Biochemist: Which surface of the target, a DUF2442 domain-containing protein from Geobacteraceae, does this antibody Fv cover?

Target sequence: MYWDVISATVTNHLEFSVTFADGLSGRVKLLPTHLHGVFAPLGDPDMFNRLQVSDGFVSWPGNIDLAPDAMYEAIRRDGEWLLD

Starting design: VH: QVQLVQSGAEVKKPGASVKVSCKASGYTFLHQRISWVRQAPGQGIEWMGWIFFLNGKANYAQKVQGRVTMTTDRSTSTAYMDLRSLRSDDTAVYYCARRLAYYPGVSDDEYYMEVWGQGTTVTVSS VL: DVVMTQSPLSLPVTLGQPASISCRSSQSLELGKGYTFLNWFQQRPGQSPRRLIYKASNRDSGVPDRFSGSGSGTDFTLKISRVEAEDVGFYYCMQDLQSLDTFGGGTKVEIK

A model of the two together, with the target as the first chain:
């Protein structure tokens, strides 16, 4: 799928860059207001830096997964995805 | 009510194939990953693999690699698990379970919610 | 793969008494500042599995407070403070540190 994530790289705390199968790229940033529930551990850099790409989507330990089509659409529209 | 509804029980002979369905009822989310597990009589839970609805990409446990195919039909919100070359030790209850990927608008309660199918008994006997 | 080992395999219990189930992992399930990727599931006879505990010690929604989880690193415990008849069934530990989730072999809880 064109919205498959092919690479993701941490650029700053709570921030990473992503590239999709069709060459679209942009940044994703987790705002502090998003760090609740299952996302709370990502406030720890040791957790956040464990970001991985698996089968076209971004994930962290504990099966914290981000939907690649939603990410793609936000980046296509706005150049970035801010999670709040 | 959010549910995963599985197809009915199957009785098969060794060497045959079985295809189990898992239909999402009460919602039409494309942002889900469907896992398949099985449980042989008197045994623990064995993970078989998962499939991501959006892109149809599947991952299989090594034990079943080469004999299993997982597919989805987005138009009917249904996942399928096809197990080929059945043996008697494939006799088990097969479950599907879903996990959501985060998308805008999903609630914390829904994202956390664990949803399992009711199970499908597959009996392989000569 | 992370190997999960449960004990005991069979646990006969008396109603109203405590019960304890152990789980050991082949590698540490801790990451960062003490985040632990260990879950406990209950499977009542004829039913699908149900998550009881996540992150080693947090009860899932609707889980009675007689269930508690503890432990860290590689050693974990599920406790039932006062066993009730509805607690009969199988209990499994499961790790989700790695994307390939793995389950323990299970512990059968039955009333003696």
């Amino acid at each position: 799928m064109y919205w498959d994530v092919i690479s993701a790289t941490v650029t700053n705390h709570l921030e990473f860059s992503v590239t999709f199968a069709d060459g679209l790229s942009g940044r994703v940033k987790l705002l502090p207001t998003h760090l609740h529930g299952v996302f709370a551990p990502l406030g720890d850099p040791d957790m956040f830096n464990r970001l991985q790409v698996s089968d076209g989507f971004v994930s962290w330990p504990g099966n914290i997964d981000l939907a690649p089509d939603a990410m793609y659409e936000a980046i296509r529209r706005d150049g970035e995805w801010l999670l709040d | 009510q959010v549910q995963l509804v599985q197809s009915g029980a199957e009785v098969k002979k060794p060497g045959a194939s079985v295809k189990v369905s898992c239909k999402a009822s009460g919602y039409t989310f494309l942002h889900q990953r469907i896992s398949w597990v099985r449980q042989a009589p008197g045994q623990g839970i064995e993970w078989m693999g998962w499939i991501f609805f959006l892109n149809g990409k599947a991952n299989y446990a090594q034990k079943v690699q080469g004999r299993v195919t997982m597919t989805t039909d987005r138009s009917t919100s249904t996942a399928y698990m096809d197990l080929r070359s059945l043996r008697s030790d494939d006799t088990a209850v097969y479950y599907c379970a879903r996990r959501l990927a985060y998308y805008p608008g999903v609630s914390d309660d829904e994202y956390y919610m664990e949803v399992w199918g009711q199970g499908t008994t597959v009996t392989v006997s000569s | 793969d992370v190997v999960m080992t449960q004990s005991p395999l069979s646990l006969p219990v008396t109603l109203g008494q405590p019960a304890s189930i152990s789980c050991r992992s082949s590698q540490s399930l801790e990451l960062g500042k003490g985040y632990t990727f260990l879950n406990w599931f209950q499977q009542r006879p004829g039913q699908s599995p149900r998550r009881l505990i996540y992150k080693a010690s947090n009860r899932d929604s609707g889980v009675p407070d007689r269930f508690s989880g503890s432990g860290s690193g590689t050693d974990f415990t599920l406790k039932i403070s006062r066993v009730e008849a509805e607690d009969v069934g199988f209990y499994y530990c499961m790790q989700d540190l790695q994307s390939l989730d793995t389950f323990g072999g299970g512990t059968k809880v039955e009333i003696k």

Structural biologist: The heavy chain covers an aspartate-rich patch and a neighbouring cluster of aromatic and leucine side chains, while the light chain lies over adjacent helices and loops. Every structure and binding verdict here is computed, not measured. Numbering is sequential along each chain.

Biochemist: With phenylalanine in place of heavy-chain Asn59 and tyrosine in place of light-chain Gly32, would binding get stronger?

Structural biologist: No, it is predicted to weaken. Asn59 hydrogen-bonds to target Asp55, which phenylalanine cannot do, and Gly32 grazes target Asp44 and Asp46, where a ring may not fit. The variant has no reliable pose, so both reasons are guesses.

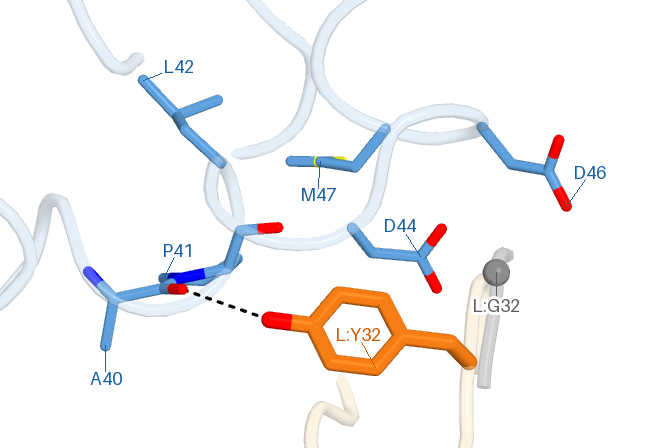
Tyrosine in place of light-chain Gly32 near target Asp44 and Asp46, with the old side chain gray, the new orange and the target blue. Only one of the repeated predictions is pictured each time, with dashes for its possible hydrogen bonds; the description keeps to bonds found in a majority of the models.

Biochemist: Would a variant with histidine in place of heavy-chain Lys57 and arginine in place of heavy-chain Ala101 outcompete the incumbent, our best design so far?

Structural biologist: No, it is predicted to lose. His57 contacts target Asp55 but gives up the salt bridge to target Asp4. Arg101 pairs with target Asp65, yet heavy-chain Arg33 loses that same partner, so the new bridge may be only an exchange.

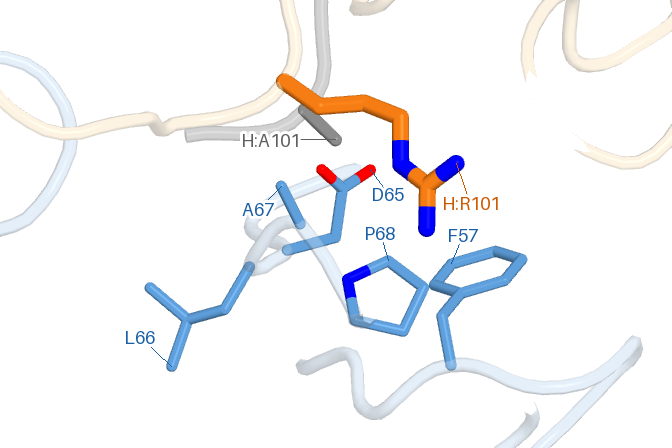
Arginine in place of heavy-chain Ala101, with target Phe57, Asp65 and Ala67.

Biochemist: Does isoleucine in place of both heavy-chain Arg33 and Arg99 make a tighter or a looser binder?

Structural biologist: Much looser, in the prediction. Both arginines touch target Asn63, and Arg33 also pairs with target Asp65. Removing both charges beside an acidic surface is a plausible cause, though the variant cannot be placed with confidence.

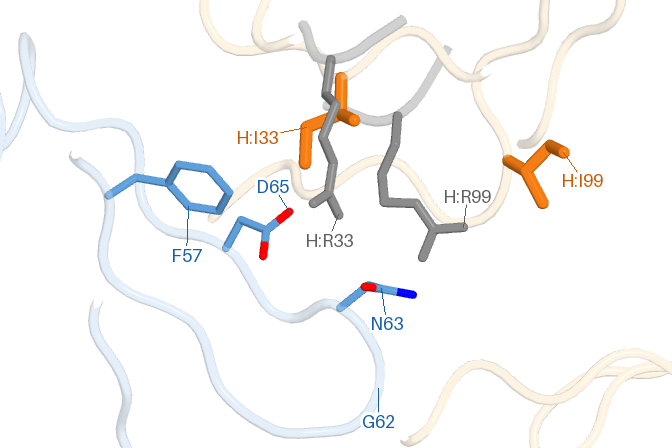
Isoleucine in place of heavy-chain Arg33 and Arg99, laid onto the earlier pose beside target Asn63 and Asp65.

Biochemist: Does arginine in place of both heavy-chain Phe52 and Lys57 reduce binding?

Structural biologist: No, predicted binding rises greatly, and this becomes the incumbent. In CDR-H2, Phe52 lies against target Phe57 and Pro68. Arg52 keeps the Phe57 contact and takes over the Asp65 salt bridge from heavy-chain Arg33, while Arg57 preserves the bridge to target Asp4. Arginine can both lie along a ring and pair with an acid, which may suit position 52, but the substitutions share the credit.

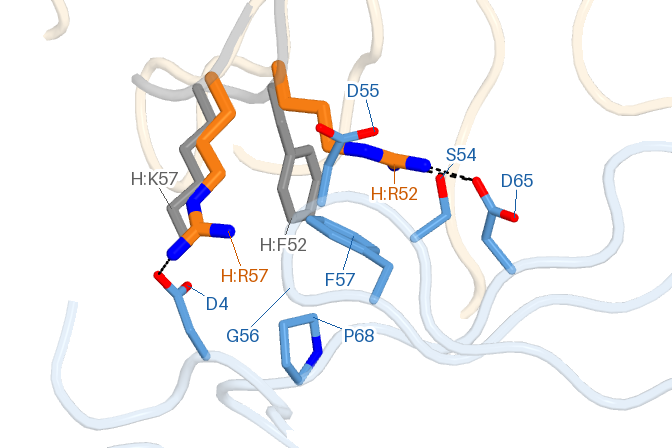
Arginine in place of heavy-chain Phe52 and Lys57, with target Asp4, Phe57 and Asp65.

Biochemist: With lysine in place of heavy-chain Arg52, asparagine in place of heavy-chain Tyr111 and tyrosine in place of light-chain Leu97, does it hold on as well?

Structural biologist: No, its predicted hold is far weaker. Lys52 retains arginine's partners, and Tyr97 trades a backbone bond to target Gly62 for packing on Pro61. Asn111 loses tyrosine's contacts with target Val38 and the Asp65 backbone, making lost reach there my main suspect.

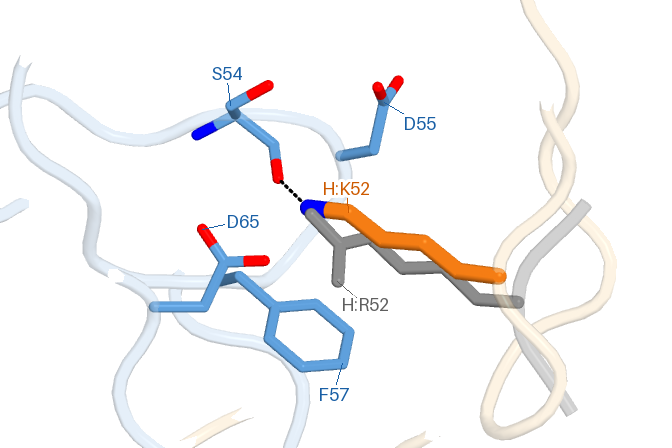
Lysine in place of heavy-chain Arg52, with target Phe57 and Asp65.

Biochemist: Is the interaction likely to be reinforced by serine in place of heavy-chain Phe29, proline in place of heavy-chain Tyr102 and asparagine in place of light-chain Tyr35?

Structural biologist: No, it is predicted to be undermined. Tyr102, in CDR-H3, nestles among target His34, Phe39, Leu66, Trp81 and Leu83, and bonds backbone to backbone with Asp65 and Ala67. Proline, small and lacking an amide hydrogen, loses those bonds and most of that cluster, the likeliest cause. Position 29 stays off the target, and Asn35 still touches target Pro41.

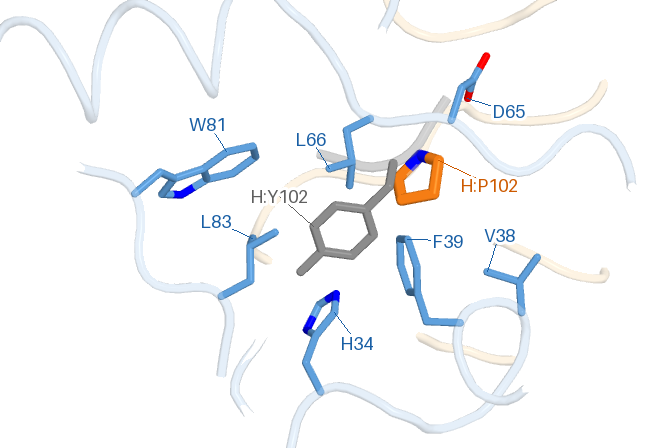
Proline in place of heavy-chain Tyr102, with target Phe39, Leu66 and Trp81.

Biochemist: Would threonine in place of heavy-chain Arg33 strengthen binding?

Structural biologist: No, predicted binding stays about the same, and the incumbent stands. The hydrogen bond to target Asn63 goes, but heavy-chain Trp50 and Arg52 gain bonds to target Asp55 and Ser54, respectively. With Arg52 serving Asp65, Arg33 appears dispensable.

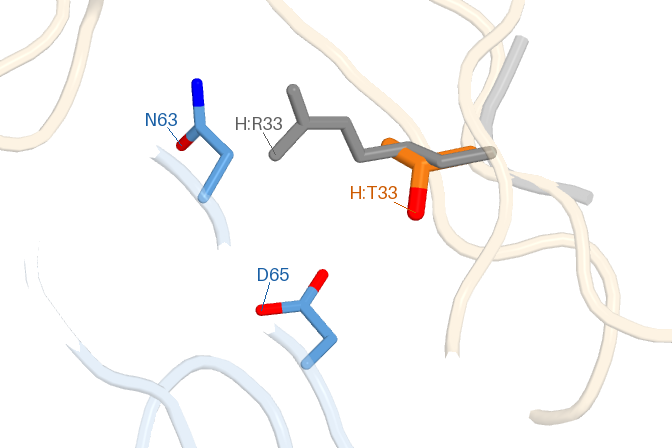
Threonine in place of heavy-chain Arg33, with target Asn63 and Asp65.

Biochemist: Would a heavy-chain variant with leucine in place of Arg33, proline in place of Leu54 and lysine in place of Ala101 outcompete the incumbent?

Structural biologist: No, it is predicted to lose badly. Leu33 makes no steady contact, and Lys101 packs without forming a salt bridge. Pro54 abandons target Trp3, Phe57, Pro68 and Asp69 for Met1. Heavy-chain Arg52 and Asn55 also lose their bonds to target Asp65 and Asp4, so proline may be distorting CDR-H2.

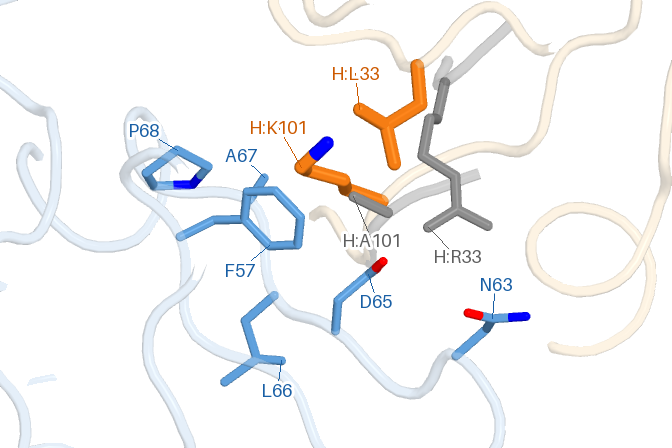
Lysine in place of heavy-chain Ala101 and leucine in place of Arg33, with target Phe57, Asn63 and Asp65.

Biochemist: Is it tighter or looser with valine in place of heavy-chain Arg52 and histidine in place of heavy-chain Asn55?

Structural biologist: Far looser, as modelled. Val52 still touches target Phe57 but cannot pair with Asp65, and His55 drops the hydrogen bond to target Asp4. Heavy-chain Arg33 recovers the Asp65 bridge, apparently without making up the loss.

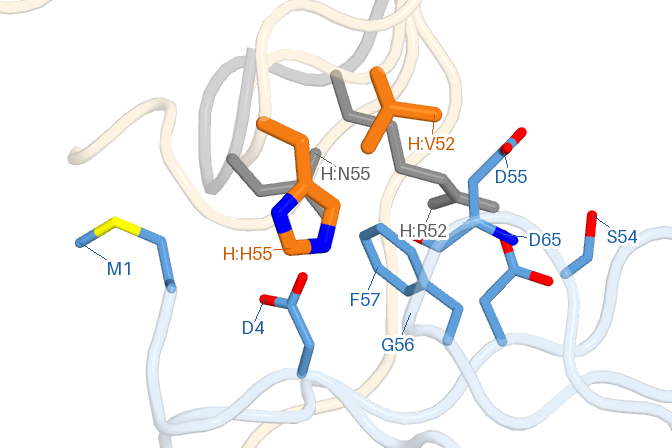
Histidine in place of heavy-chain Asn55 and valine in place of Arg52, with target Asp4, Phe57 and Asp65.

Biochemist: Do tryptophan in place of heavy-chain Leu54, arginine in place of heavy-chain Tyr102 and arginine in place of light-chain Lys55 reduce binding?

Structural biologist: Yes, predicted binding falls sharply. Arg102 keeps the backbone bonds but misses target Trp81 and Leu83, putting charge in a largely hydrophobic site. Bulky Trp54 may disturb its neighbours, since heavy-chain Arg52 and Asn55 again lose their aspartate partners. Light-chain Arg55 adds contacts with target Gly37 and Pro41, seemingly too little.

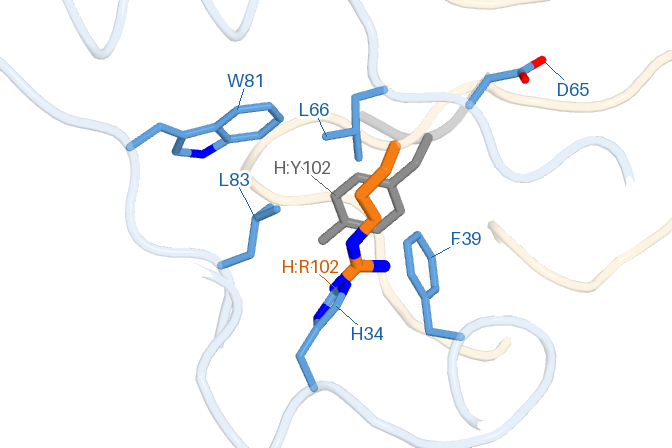
Arginine in place of heavy-chain Tyr102, with target Phe39, Trp81 and Leu83.

Biochemist: With tryptophan in place of heavy-chain Tyr102, does it hold on as well?

Structural biologist: Yes, even better in the prediction, making it the incumbent. Tryptophan keeps the same partners and backbone bonds, so its larger ring probably fills the cluster more completely. Nearby, heavy-chain Tyr111 gains a bond to target Asn63, while heavy-chain Asp108 loses its bond to target His36.

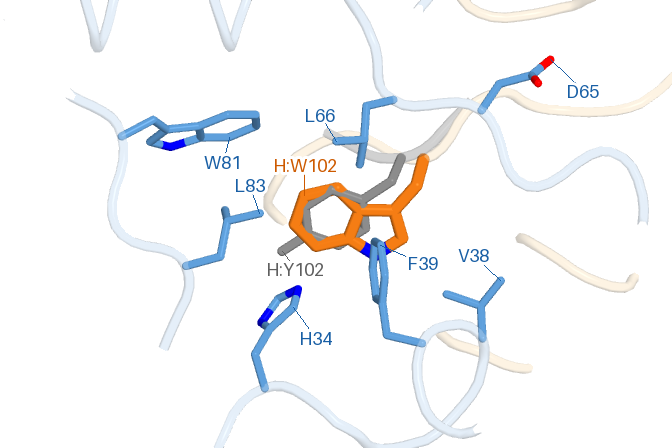
Tryptophan in place of heavy-chain Tyr102, with target His34, Phe39, Leu66 and Trp81.

Biochemist: Are methionine in place of heavy-chain Arg52 and lysine in place of heavy-chain Arg57 likely to reinforce the interaction?

Structural biologist: No, they are predicted to undermine it severely. Lys57 keeps arginine's contacts. Met52 packs against target Phe57 but loses the Asp65 salt bridge, suggesting that a long side chain without charge is insufficient.

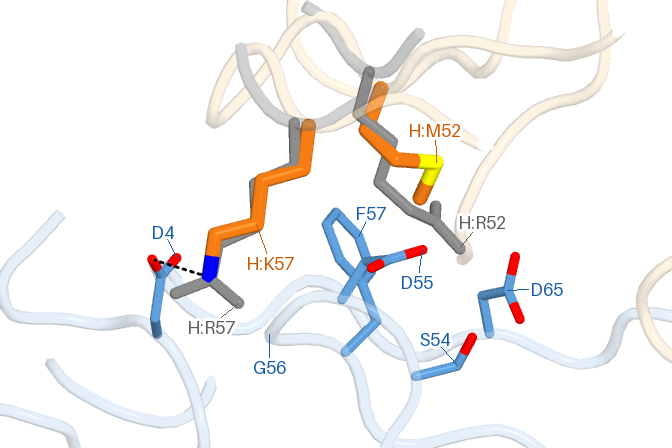
Lysine in place of heavy-chain Arg57 and methionine in place of Arg52, with target Asp4, Phe57 and Asp65.

Biochemist: With aspartate in place of heavy-chain Asn55 and arginine in place of light-chain Gly32, would binding get stronger?

Structural biologist: No, it is expected to weaken greatly. Arg32 gains salt bridges to target Asp44 and Asp46, but position 55 swaps its hydrogen bonds for a negative charge beside target Asp4. Heavy-chain Arg52 also shifts from target Phe57 toward Asp4. Repulsion and rearrangement probably outweigh the gain.

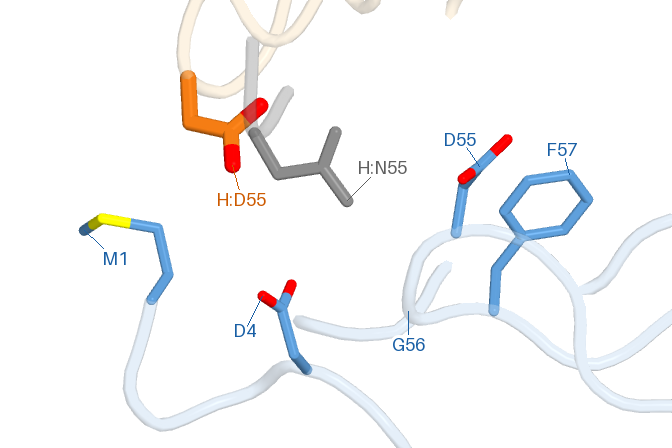
Aspartate in place of heavy-chain Asn55, with target Met1, Asp4 and Asp55.

Biochemist: Would arginine in place of light-chain Ser99 let a variant outcompete the incumbent?

Structural biologist: Plausibly not; the predictions look evenly matched, so the incumbent stays. Serine only brushes target Asn63, whereas arginine hydrogen-bonds to it and to Ser54. Such bonds may merely replace bonds to water.

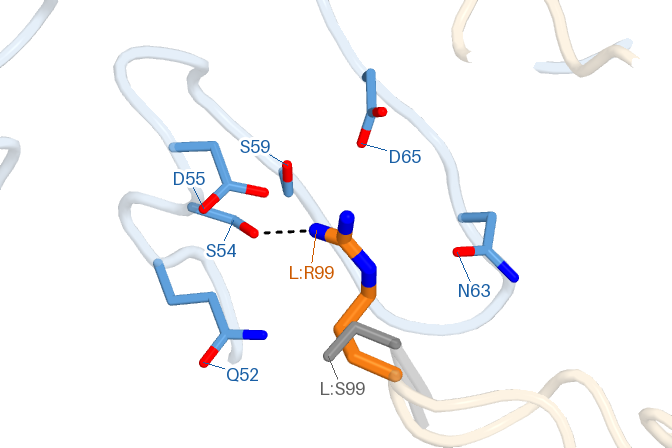
Arginine in place of light-chain Ser99, with target Ser54 and Asn63.

Biochemist: Is it tighter or looser with phenylalanine in place of light-chain Tyr35 and tyrosine in place of light-chain Leu97?

Structural biologist: Neither; predicted affinity roughly matches the incumbent's, and neither is kept. Phe35 stays on target Pro41 and also touches Asp44. Tyr97 exchanges the backbone bond to target Gly62 for contacts with Arg50 and Pro61, apparently an even trade.

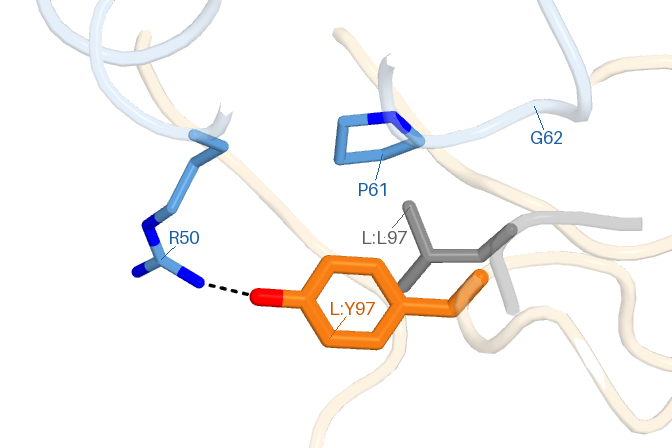
Tyrosine in place of light-chain Leu97, with target Arg50, Pro61 and Gly62.

Biochemist: Do proline in place of heavy-chain Ala58, arginine in place of heavy-chain Tyr112 and arginine in place of light-chain Ser99 reduce binding?

Structural biologist: No, predicted binding increases, and all three enter the incumbent. Position 58 stays off the target, Arg112 touches target Val38 as tyrosine does, and Arg99 only skims target Ser54. Heavy-chain Asp108 regains target His36. Extra positive charge may suit this acidic protein, but the contacts single out no cause.

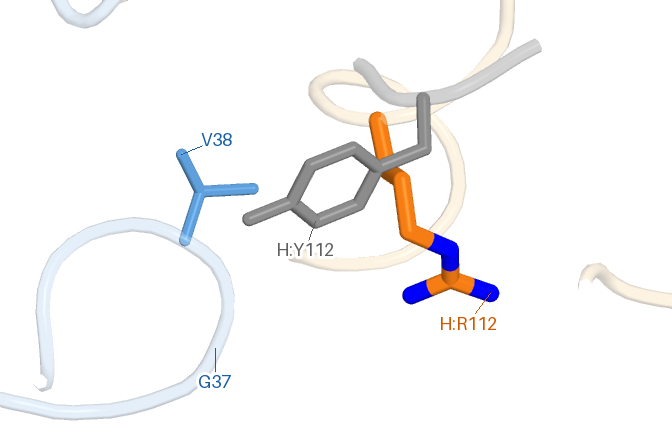
Arginine in place of heavy-chain Tyr112, with target Gly37 and Val38.

Biochemist: With phenylalanine in place of heavy-chain Arg52 and tyrosine in place of heavy-chain Trp102, does it hold on as well?

Structural biologist: No, far less well, as computed. Arg52 now bridges both target Asp55 and Asp65, and phenylalanine keeps only the Phe57 contact. Tyr102 touches the same cluster with a smaller ring. Both reversions probably contribute.

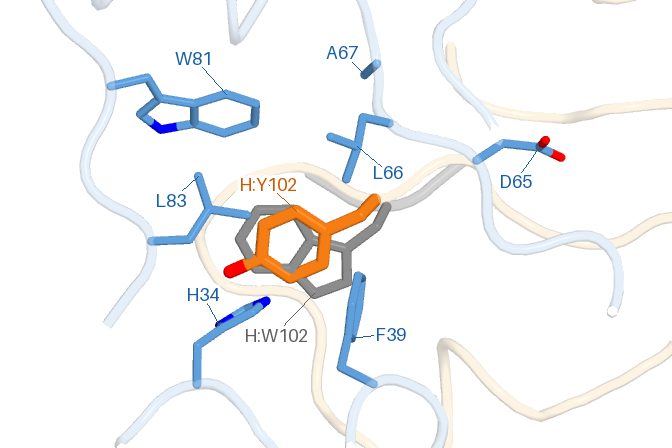
Tyrosine in place of heavy-chain Trp102, with target Phe39, Leu66 and Trp81.

Biochemist: Are serine in place of heavy-chain Phe29 and alanine in place of heavy-chain Pro58 likely to reinforce the interaction?

Structural biologist: Yes, it is predicted to be reinforced, and both are kept. Neither position steadily touches the target, before or after, so the contacts leave this unexplained. An effect on loop shape is conceivable.

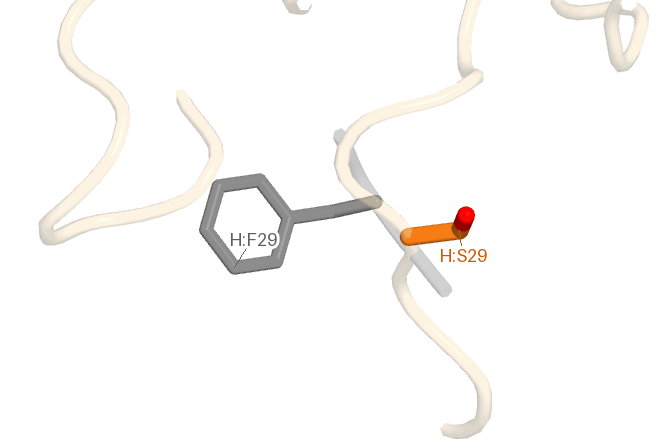
Serine in place of heavy-chain Phe29, with no target residue close enough to draw.

Biochemist: Which design comes out best overall?

Structural biologist: That last variant, with a confidently modelled interface and far better predicted binding than the start. It carries heavy-chain Ser29, Arg52, Arg57, Trp102 and Arg112, plus light-chain Arg99.

Final design: VH: QVQLVQSGAEVKKPGASVKVSCKASGYTSLHQRISWVRQAPGQGIEWMGWIRFLNGRANYAQKVQGRVTMTTDRSTSTAYMDLRSLRSDDTAVYYCARRLAWYPGVSDDEYRMEVWGQGTTVTVSS VL: DVVMTQSPLSLPVTLGQPASISCRSSQSLELGKGYTFLNWFQQRPGQSPRRLIYKASNRDSGVPDRFSGSGSGTDFTLKISRVEAEDVGFYYCMQDLQRLDTFGGGTKVEIK

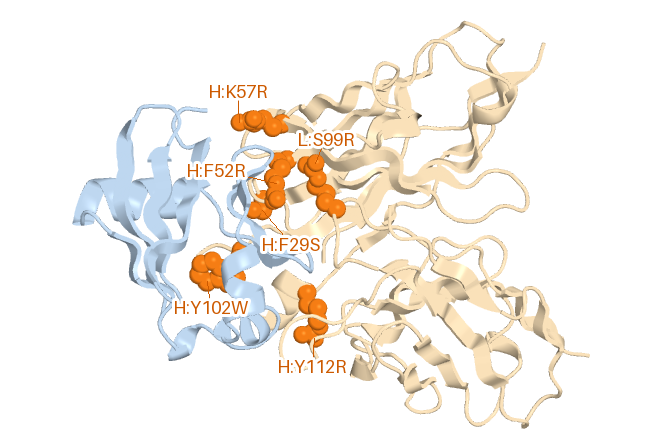
The whole final complex, target pale blue and binder pale orange, with side chains that differ from the start as orange spheres.

Biochemist: So what does this target want from a binder?

Structural biologist: The predictions favor a large aromatic at heavy-chain 102, tryptophan over tyrosine, seated among target His34, Phe39, Leu66, Trp81 and Leu83 with its backbone bonds intact. They favor arginine at heavy-chain 52, against target Phe57, Asp55 and Asp65, and a basic residue at heavy-chain 57 for target Asp4. Heavy-chain Leu54 for packing, Asn55 and Asn59 for hydrogen bonds, and Tyr111 for both look worth keeping, while heavy-chain 33 and light-chain 35, 97 and 99 tolerate some change.

They disfavor an uncharged residue at heavy-chain 52, an acid beside target Asp4, proline or tryptophan at heavy-chain 54, and proline or arginine at heavy-chain 102. These warnings come from combined substitutions, so each remains an inference.